# Single-residue changes in a minibinder against a Bacillaceae thioredoxin family protein

The target is a thioredoxin family protein from Bacillaceae.

Target sequence: MSIHNIHTTSDLNEFVEKHHVALVYLSKENCSVCHALWPKVEEQLIHYPFISTAYVHLDDAEAVPSQYEVFTVPTILIFVKGREWYRASRFIRMEELQRQFEQLKKA

Starting binder sequence: SNMSLRELWDMLRELFDENYDEFDDEIIRYYYAIRRAVQAADEDEDDEEFEEELYDYMKAFMKEMERQLRKKRRKQ

Modelled complex:
Amino acid sequence: MSIHNIHTTSDLNEFVEKHHVALVYLSKENCSVCHALWPKVEEQLIHYPFISTAYVHLDDAEAVPSQYEVFTVPTILIFVKGREWYRASRFIRMEELQRQFEQLKKA
Amino acid sequence: SNMSLRELWDMLRELFDENYDEFDDEIIRYYYAIRRAVQAADEDEDDEEFEEELYDYMKAFMKEMERQLRKKRRKQ
Repeated sequence: MSIHNIHTTSDLNEFVEKHHVALVYLSKENCSVCHALWPKVEEQLIHYPFISTAYVHLDDAEAVPSQYEVFTVPTILIFVKGREWYRASRFIRMEELQRQFEQLKKA
Repeated sequence: SNMSLRELWDMLRELFDENYDEFDDEIIRYYYAIRRAVQAADEDEDDEEFEEELYDYMKAFMKEMERQLRKKRRKQ
């Protein structure tokens, strides 16, 4: 599993369009919750290799929040064939996220 | 562990209540999301994994609250 580190809106747009199932993790450097949550998400993703994953560094990608309507971090977005399928913010339960990953197996 | 989930929540709530006017809207919204999660944890006492997740989130969130307070007090 490889994680795509994204620092620009253009690269995020290309990532979302290129991959069949795309998970986007939106984070900032000064976000303690983002850093605590990410290892838990990453561990689950090991079991779902079909999900292409981007870690977005919002400090470098200032247009992403307005373009993707993201108002808080951490935020997880999931796209299927370039269309938004799921989003969650702030406190994200791993059980809920795992249920979403299982549903994506049927997509 | 040194601190229970209830003890950590009490500390977090006190920090929030005492400094409410200094926090931005993002912190305030996150606080209420955690409060809802704590209520859910109280209703499902058998979910140890959820409680551990919540504990980790609360510790990380307290660091964020403290960071914001330090920044605002330095600008005085």

Nothing here is measured: all structures and effects on binding are a model's predictions.

## p.Phe50Leu

Binder Phe50, in helix 3, packs against target Phe91 and Arg93. Replacing it with leucine is predicted to be harmless, and the starting design is retained. Leu50 touches the same residues, so an aromatic ring seems unnecessary. Binder Glu53 gains a salt bridge to target Arg93, while binder Glu49 approaches the like-charged target Glu95.

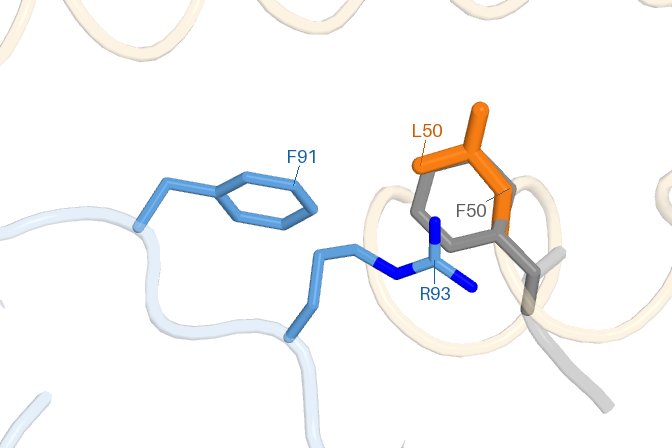
p.Phe50Leu beside target Phe91 and Arg93, with the old side chain gray, the new one orange and target residues blue. These views use one predicted model apiece and draw its polar contacts as dashes; the text follows the consensus of the predictions, so the two can differ.

## p.Arg29Tyr

In helix 2, binder Arg29 rests against target Arg90 despite their shared positive charge. Tyrosine here is expected to hurt and is dropped. The model cannot place this candidate reliably; a rigid, bulky ring may fit poorly.

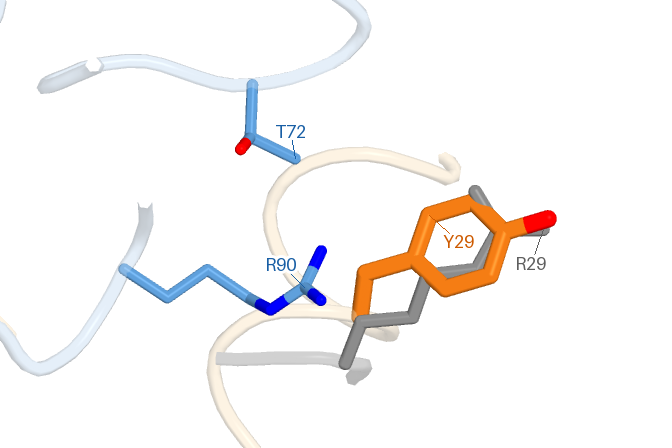
p.Arg29Tyr with target Thr72 and Arg90.

## p.Ala33Asp

Binder Ala33, one turn further along helix 2, also contacts target Arg90. With aspartate, predicted binding is much stronger, and this candidate becomes the best design so far. Asp33 forms a salt bridge with Arg90, probably supplying a charge partner that the methyl group could not. Binder Arg67 stops packing against target Asn30.

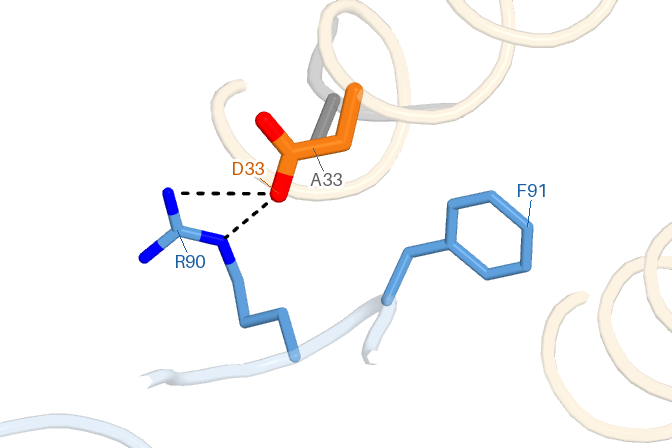
p.Ala33Asp with target Arg90 and Phe91.

## p.Glu26Gln

Binder Glu26, in helix 2, hydrogen-bonds to target Thr72 and the backbone of Val73. The change to glutamine is predicted to be very harmful and is discarded. No dependable binding arrangement emerges. Glutamine is similar in size but neutral, suggesting that this target loop prefers a charged hydrogen-bond acceptor.

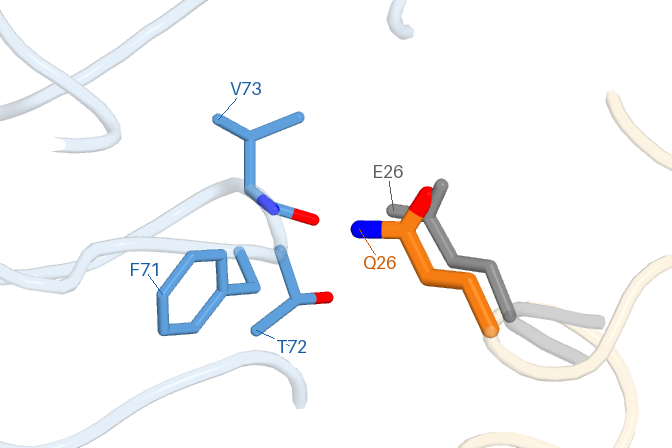
p.Glu26Gln, overlaid on the earlier design's pose, with target Phe71, Thr72 and Val73.

## p.Arg29Glu

Glutamate reverses the charge of binder Arg29, which lies against target Arg90. Predicted binding is about the same, so Arg29 stays. Glu29 does form a salt bridge with Arg90, but it may add little when binder Asp33 already pairs with that residue.

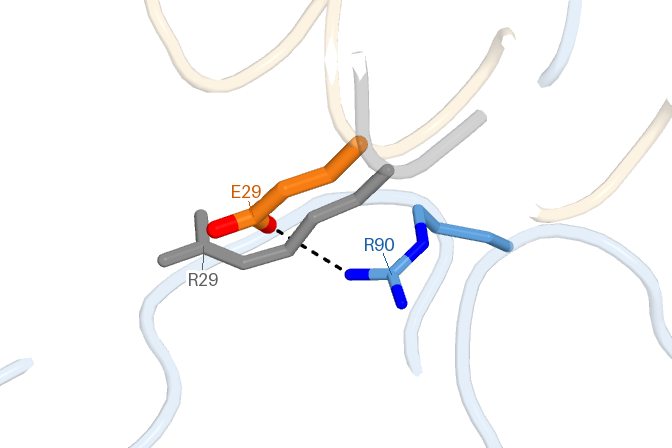
p.Arg29Glu with target Arg90.

## p.Tyr30Phe

Binder Tyr30, in helix 2, packs against target Val33 and Arg90 and hydrogen-bonds to the Val73 backbone. Phenylalanine is expected neither to help nor to hurt, and is not adopted. Phe30 loses the hydrogen bond but keeps the packing and adds target Pro74, so the ring appears more important than the hydroxyl. Binder Tyr57 also trades its contact with target Arg90 and its hydrogen bond to the Phe91 backbone for packing against Leu37.

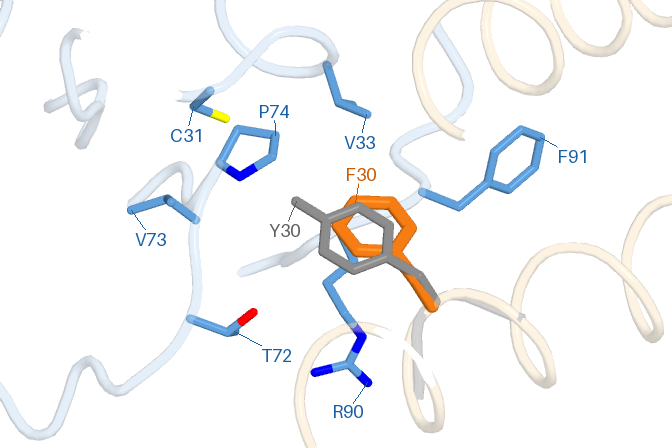
p.Tyr30Phe with target Cys31, Val33, Thr72, Val73, Pro74, Arg90 and Phe91.

## p.Asp33Trp

Tryptophan replaces binder Asp33, the salt-bridge partner of target Arg90. By the model, this candidate is far less likely to bind, and it is set aside. Its position on the target is uncertain. Losing the charge and crowding the site with a large ring could both contribute.

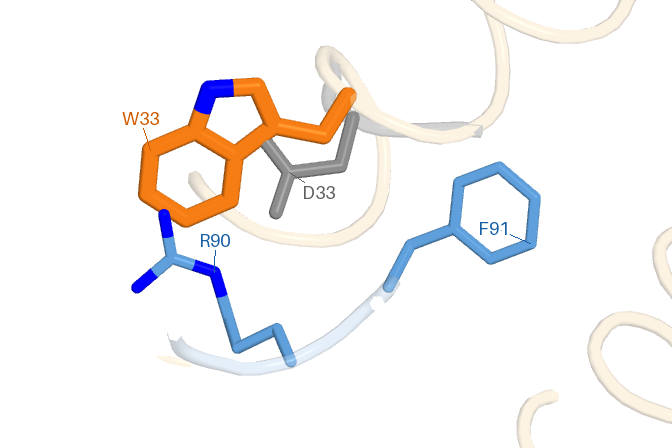
p.Asp33Trp, overlaid on the earlier design's pose, with target Arg90 and Phe91.

## p.Leu54Asp

Binder Leu54, in helix 3, lies against target Phe91. Aspartate is expected to hurt badly, so leucine remains. The model finds no convincing complex, plausibly because a carboxylate beside a nonpolar ring gives up both hydrophobic packing and contact with water.

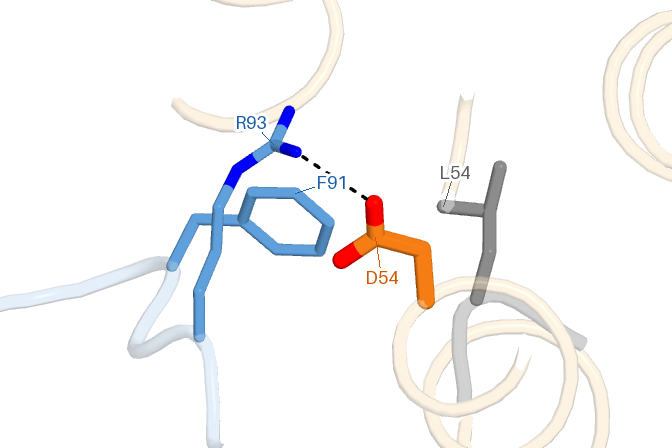
p.Leu54Asp with target Phe91 and Arg93.

## p.Tyr57Phe

Binder Tyr57, in helix 3, contacts target Val33, Arg90 and Phe91 and hydrogen-bonds to the Phe91 backbone. Removing its hydroxyl is predicted to be helpful, and the change joins Asp33 in the best design so far. Phe57 keeps the packing without the hydrogen bond, and binder Glu26 now also packs against target Thr72. Burying the hydroxyl may have cost more than its bond repaid.

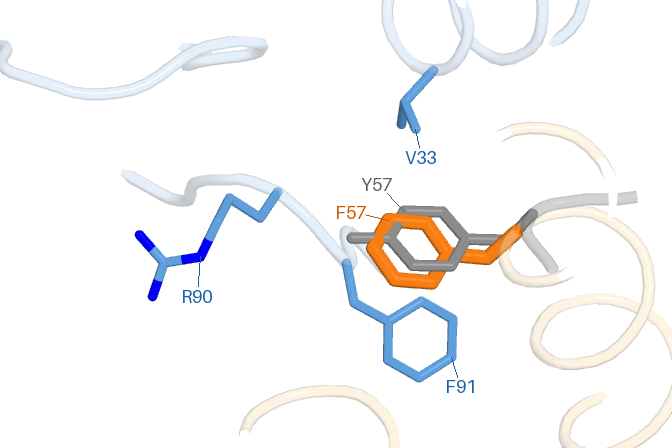
p.Tyr57Phe with target Val33, Arg90 and Phe91.

## p.Glu26Gln with Phe57 present

Glutamine again replaces binder Glu26, which now packs against target Thr72 as well as hydrogen-bonding to it and to the Val73 backbone. Predicted binding is much weaker, and the change is rejected. Gln26 holds no lasting target contact, and binder Arg67 loses its hydrogen bond to target Ser32. The repeated result suggests that the carboxylate helps anchor the binder.

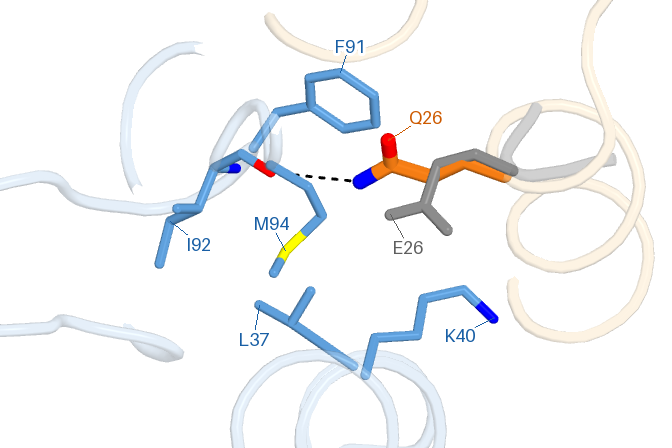
p.Glu26Gln, with the old binder overlaid on the new pose, and target Leu37, Lys40, Phe91, Ile92 and Met94.

## p.Tyr30Thr

Threonine replaces binder Tyr30, which touches target Val33, Arg90 and the Val73 backbone. This is predicted to be harmful, and tyrosine is kept. Thr30 reaches only Arg90, probably being too short to fill the space left by the ring. New packing by binder Lys63 and Glu64 around target Ser32 apparently does not compensate.

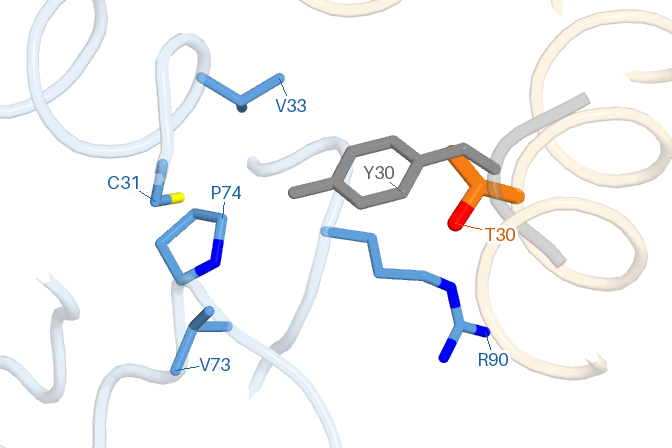
p.Tyr30Thr with target Cys31, Val33, Val73, Pro74 and Arg90.

## p.Arg29Gly

In the best design so far, binder Arg29 only grazes target Phe71 and Arg90. Glycine leaves predicted binding essentially unchanged and is not carried forward. Gly29 makes only faint contact with Arg90. Since arginine, glutamate and glycine fare alike, this position seems to contribute little, although tyrosine is poorly tolerated.

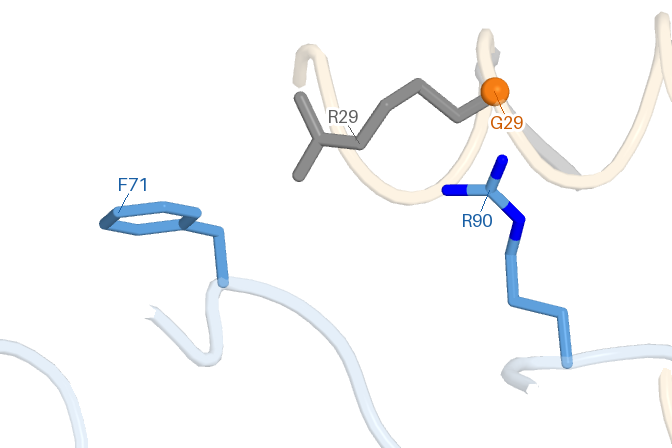
p.Arg29Gly with target Phe71 and Arg90.

## p.Ala60Gly

Binder Ala60, in helix 3, sets its methyl group against target Val33. The glycine candidate is much less likely to bind, by the model, and is dropped. It has no well-defined placement. Glycine may both leave a gap at Val33 and loosen the helix.

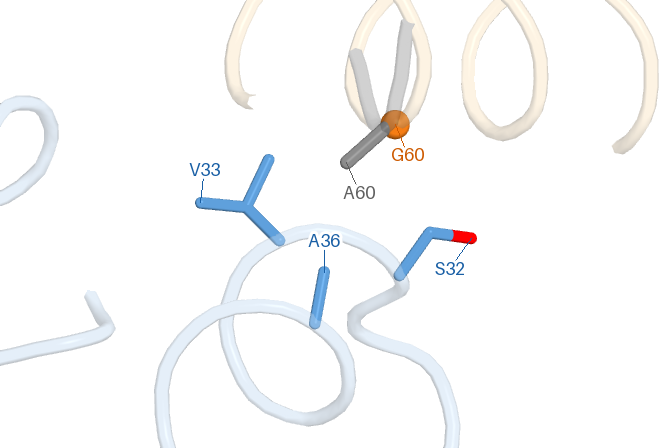
p.Ala60Gly, overlaid on the earlier design's pose, with target Ser32, Val33 and Ala36.

## p.Lys71Glu

Binder Lys71, late in helix 3, has no persistent contact with the target. A change to glutamate is predicted to be harmless but is not adopted. Glu71 just brushes target Asn30, and is probably too peripheral for its charge to matter.

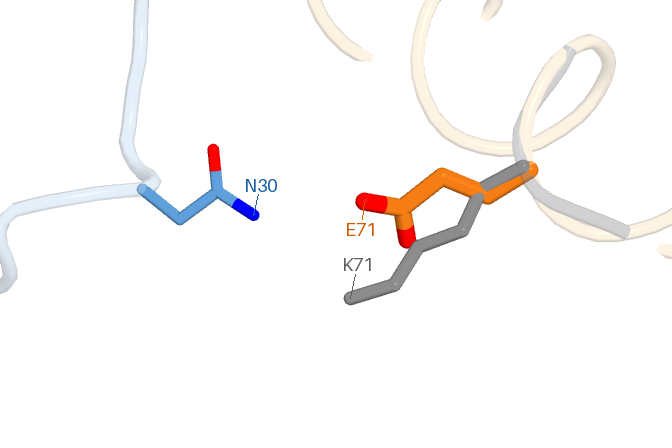
p.Lys71Glu with target Asn30.

## p.Tyr30Trp

Tryptophan enlarges the ring of binder Tyr30, which packs against target Val33 and Arg90 and bonds to the Val73 backbone. The change is expected to hurt greatly and is discarded. Trp30 touches target Val33, Pro74, Arg90 and Phe91, but the Val73 bond disappears, and binder Glu26 loses its own Val73 bond and its packing against target Thr72. Because phenylalanine is tolerated without that hydrogen bond, disturbance of Glu26 is the likelier cause.

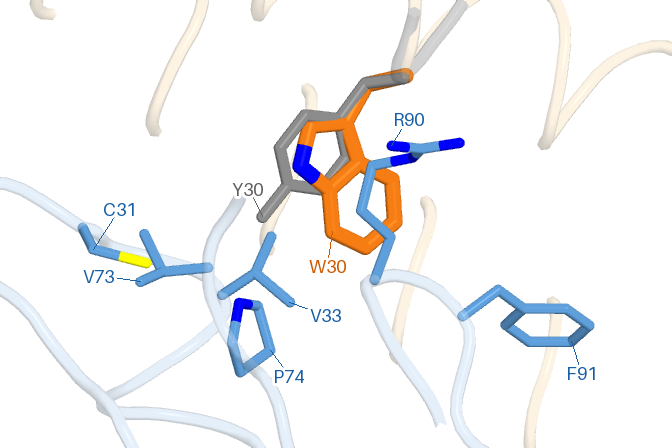
p.Tyr30Trp with target Cys31, Val33, Val73, Pro74, Arg90 and Phe91.

## p.Asp33Tyr

Binder Asp33, paired with target Arg90, becomes tyrosine. Predicted binding is far weaker, so aspartate stays. As with tryptophan, the model settles on no reliable complex, suggesting that a bulky neutral ring cannot stand in for a short acid.

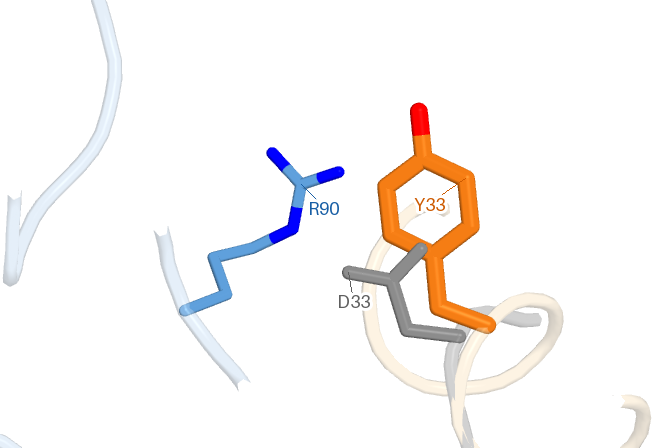
p.Asp33Tyr, overlaid on the earlier design's pose, with target Arg90.

## p.Asp47Asn

Binder Asp47, in the loop before helix 3, sits near the like-charged target Glu95. Asparagine makes no appreciable difference to predicted binding and is not retained. Asn47 only skims target Arg93 and Glu95; any repulsion relieved is presumably weak at this edge of the interface.

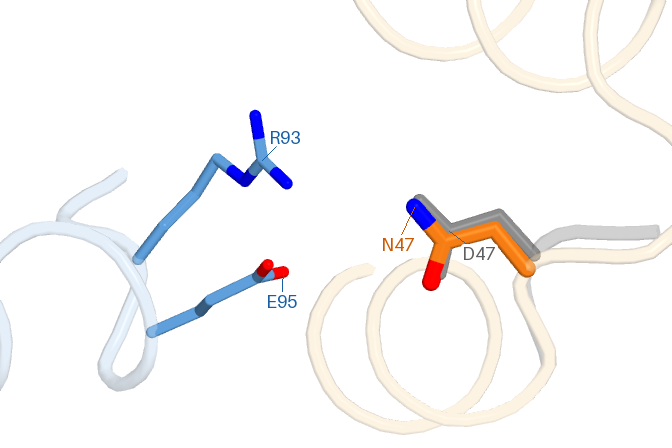
p.Asp47Asn with target Arg93 and Glu95.

## p.Glu64Ala

Binder Glu64, in helix 3, hydrogen-bonds to the side chain and backbone of target Ser32. Alanine is predicted to be very harmful and is rejected. The binder's placement becomes uncertain, probably because a methyl group cannot make these bonds.

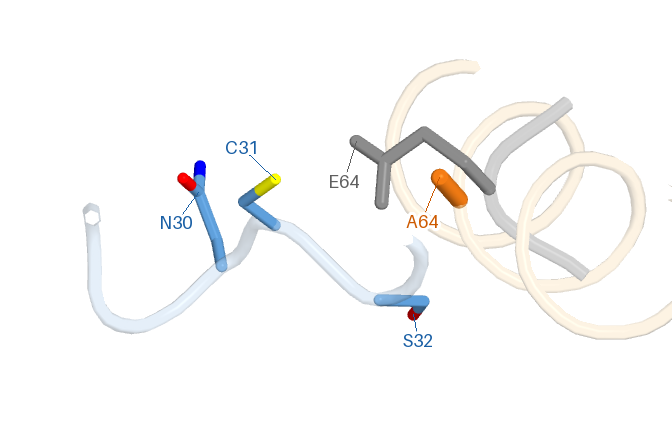
p.Glu64Ala with target Asn30, Cys31 and Ser32.

## p.Glu64Asp

Aspartate shortens binder Glu64, the hydrogen-bond partner of target Ser32, by one carbon. This candidate is more likely to bind, by the model, and becomes the best design so far. Asp64 keeps the Ser32 bonds, adds one to the backbone of target Val33, and packs against target Cys31 and Ser32. Binder Lys63 also meets Ser32, and binder Glu49 no longer lies near target Glu95. The shorter side chain may seat its carboxylate better against the backbone NH groups at the start of this target helix.

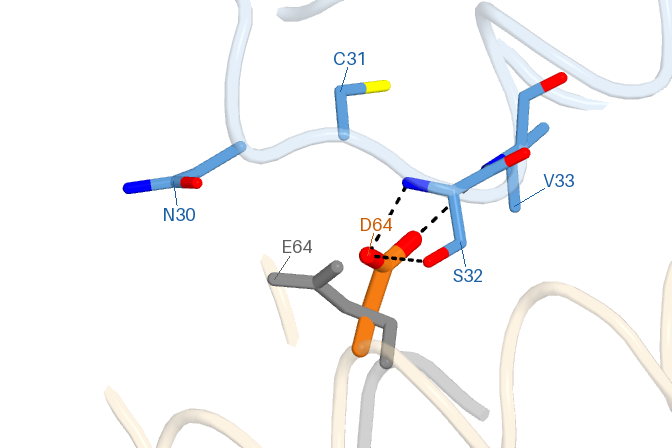
p.Glu64Asp with target Asn30, Cys31, Ser32 and Val33.

## Final design

The best design overall carries p.Ala33Asp + p.Tyr57Phe + p.Glu64Asp. Its predicted binding is much stronger than that of the starting design, and its interface is modelled with confidence.

Final binder sequence: SNMSLRELWDMLRELFDENYDEFDDEIIRYYYDIRRAVQAADEDEDDEEFEEELYDFMKAFMKDMERQLRKKRRKQ

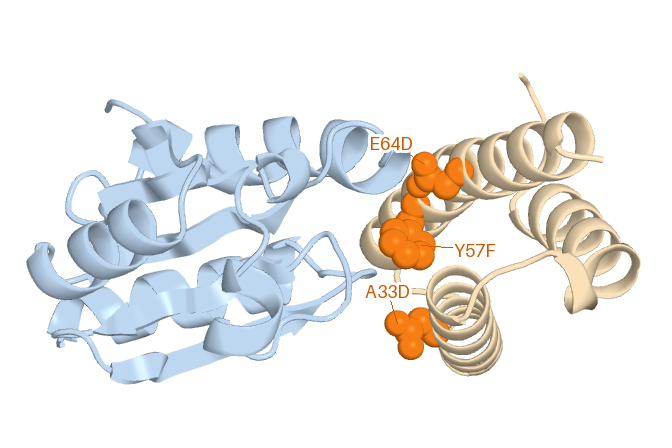
The final complex, with the target pale blue, the binder pale orange and side chains that differ from the start as orange spheres.

## What the target wants from a binder

The predictions favor well-placed carboxylates on the binder: Glu26 at target Thr72 and Val73, Asp33 at target Arg90, and Asp64 at target Ser32 and Val33. They disfavor glutamine at 26, large aromatics at 33 and alanine at 64.

Between these anchors, they favor nonpolar cover for target Val33 and Phe91. Binder position 30 suits tyrosine or phenylalanine, with threonine apparently too small and tryptophan too large. Position 57 prefers phenylalanine to tyrosine, and 50 accepts phenylalanine or leucine. Leu54 and Ala60 are worth keeping, since aspartate and glycine, respectively, are predicted to be very harmful there.

The final model also pairs binder Glu53 with target Arg93 and binder Asp56 with target Lys40, though no candidate changes either position. Charge at binder positions 29, 47 and 71 makes little predicted difference, but tyrosine at 29 is best avoided.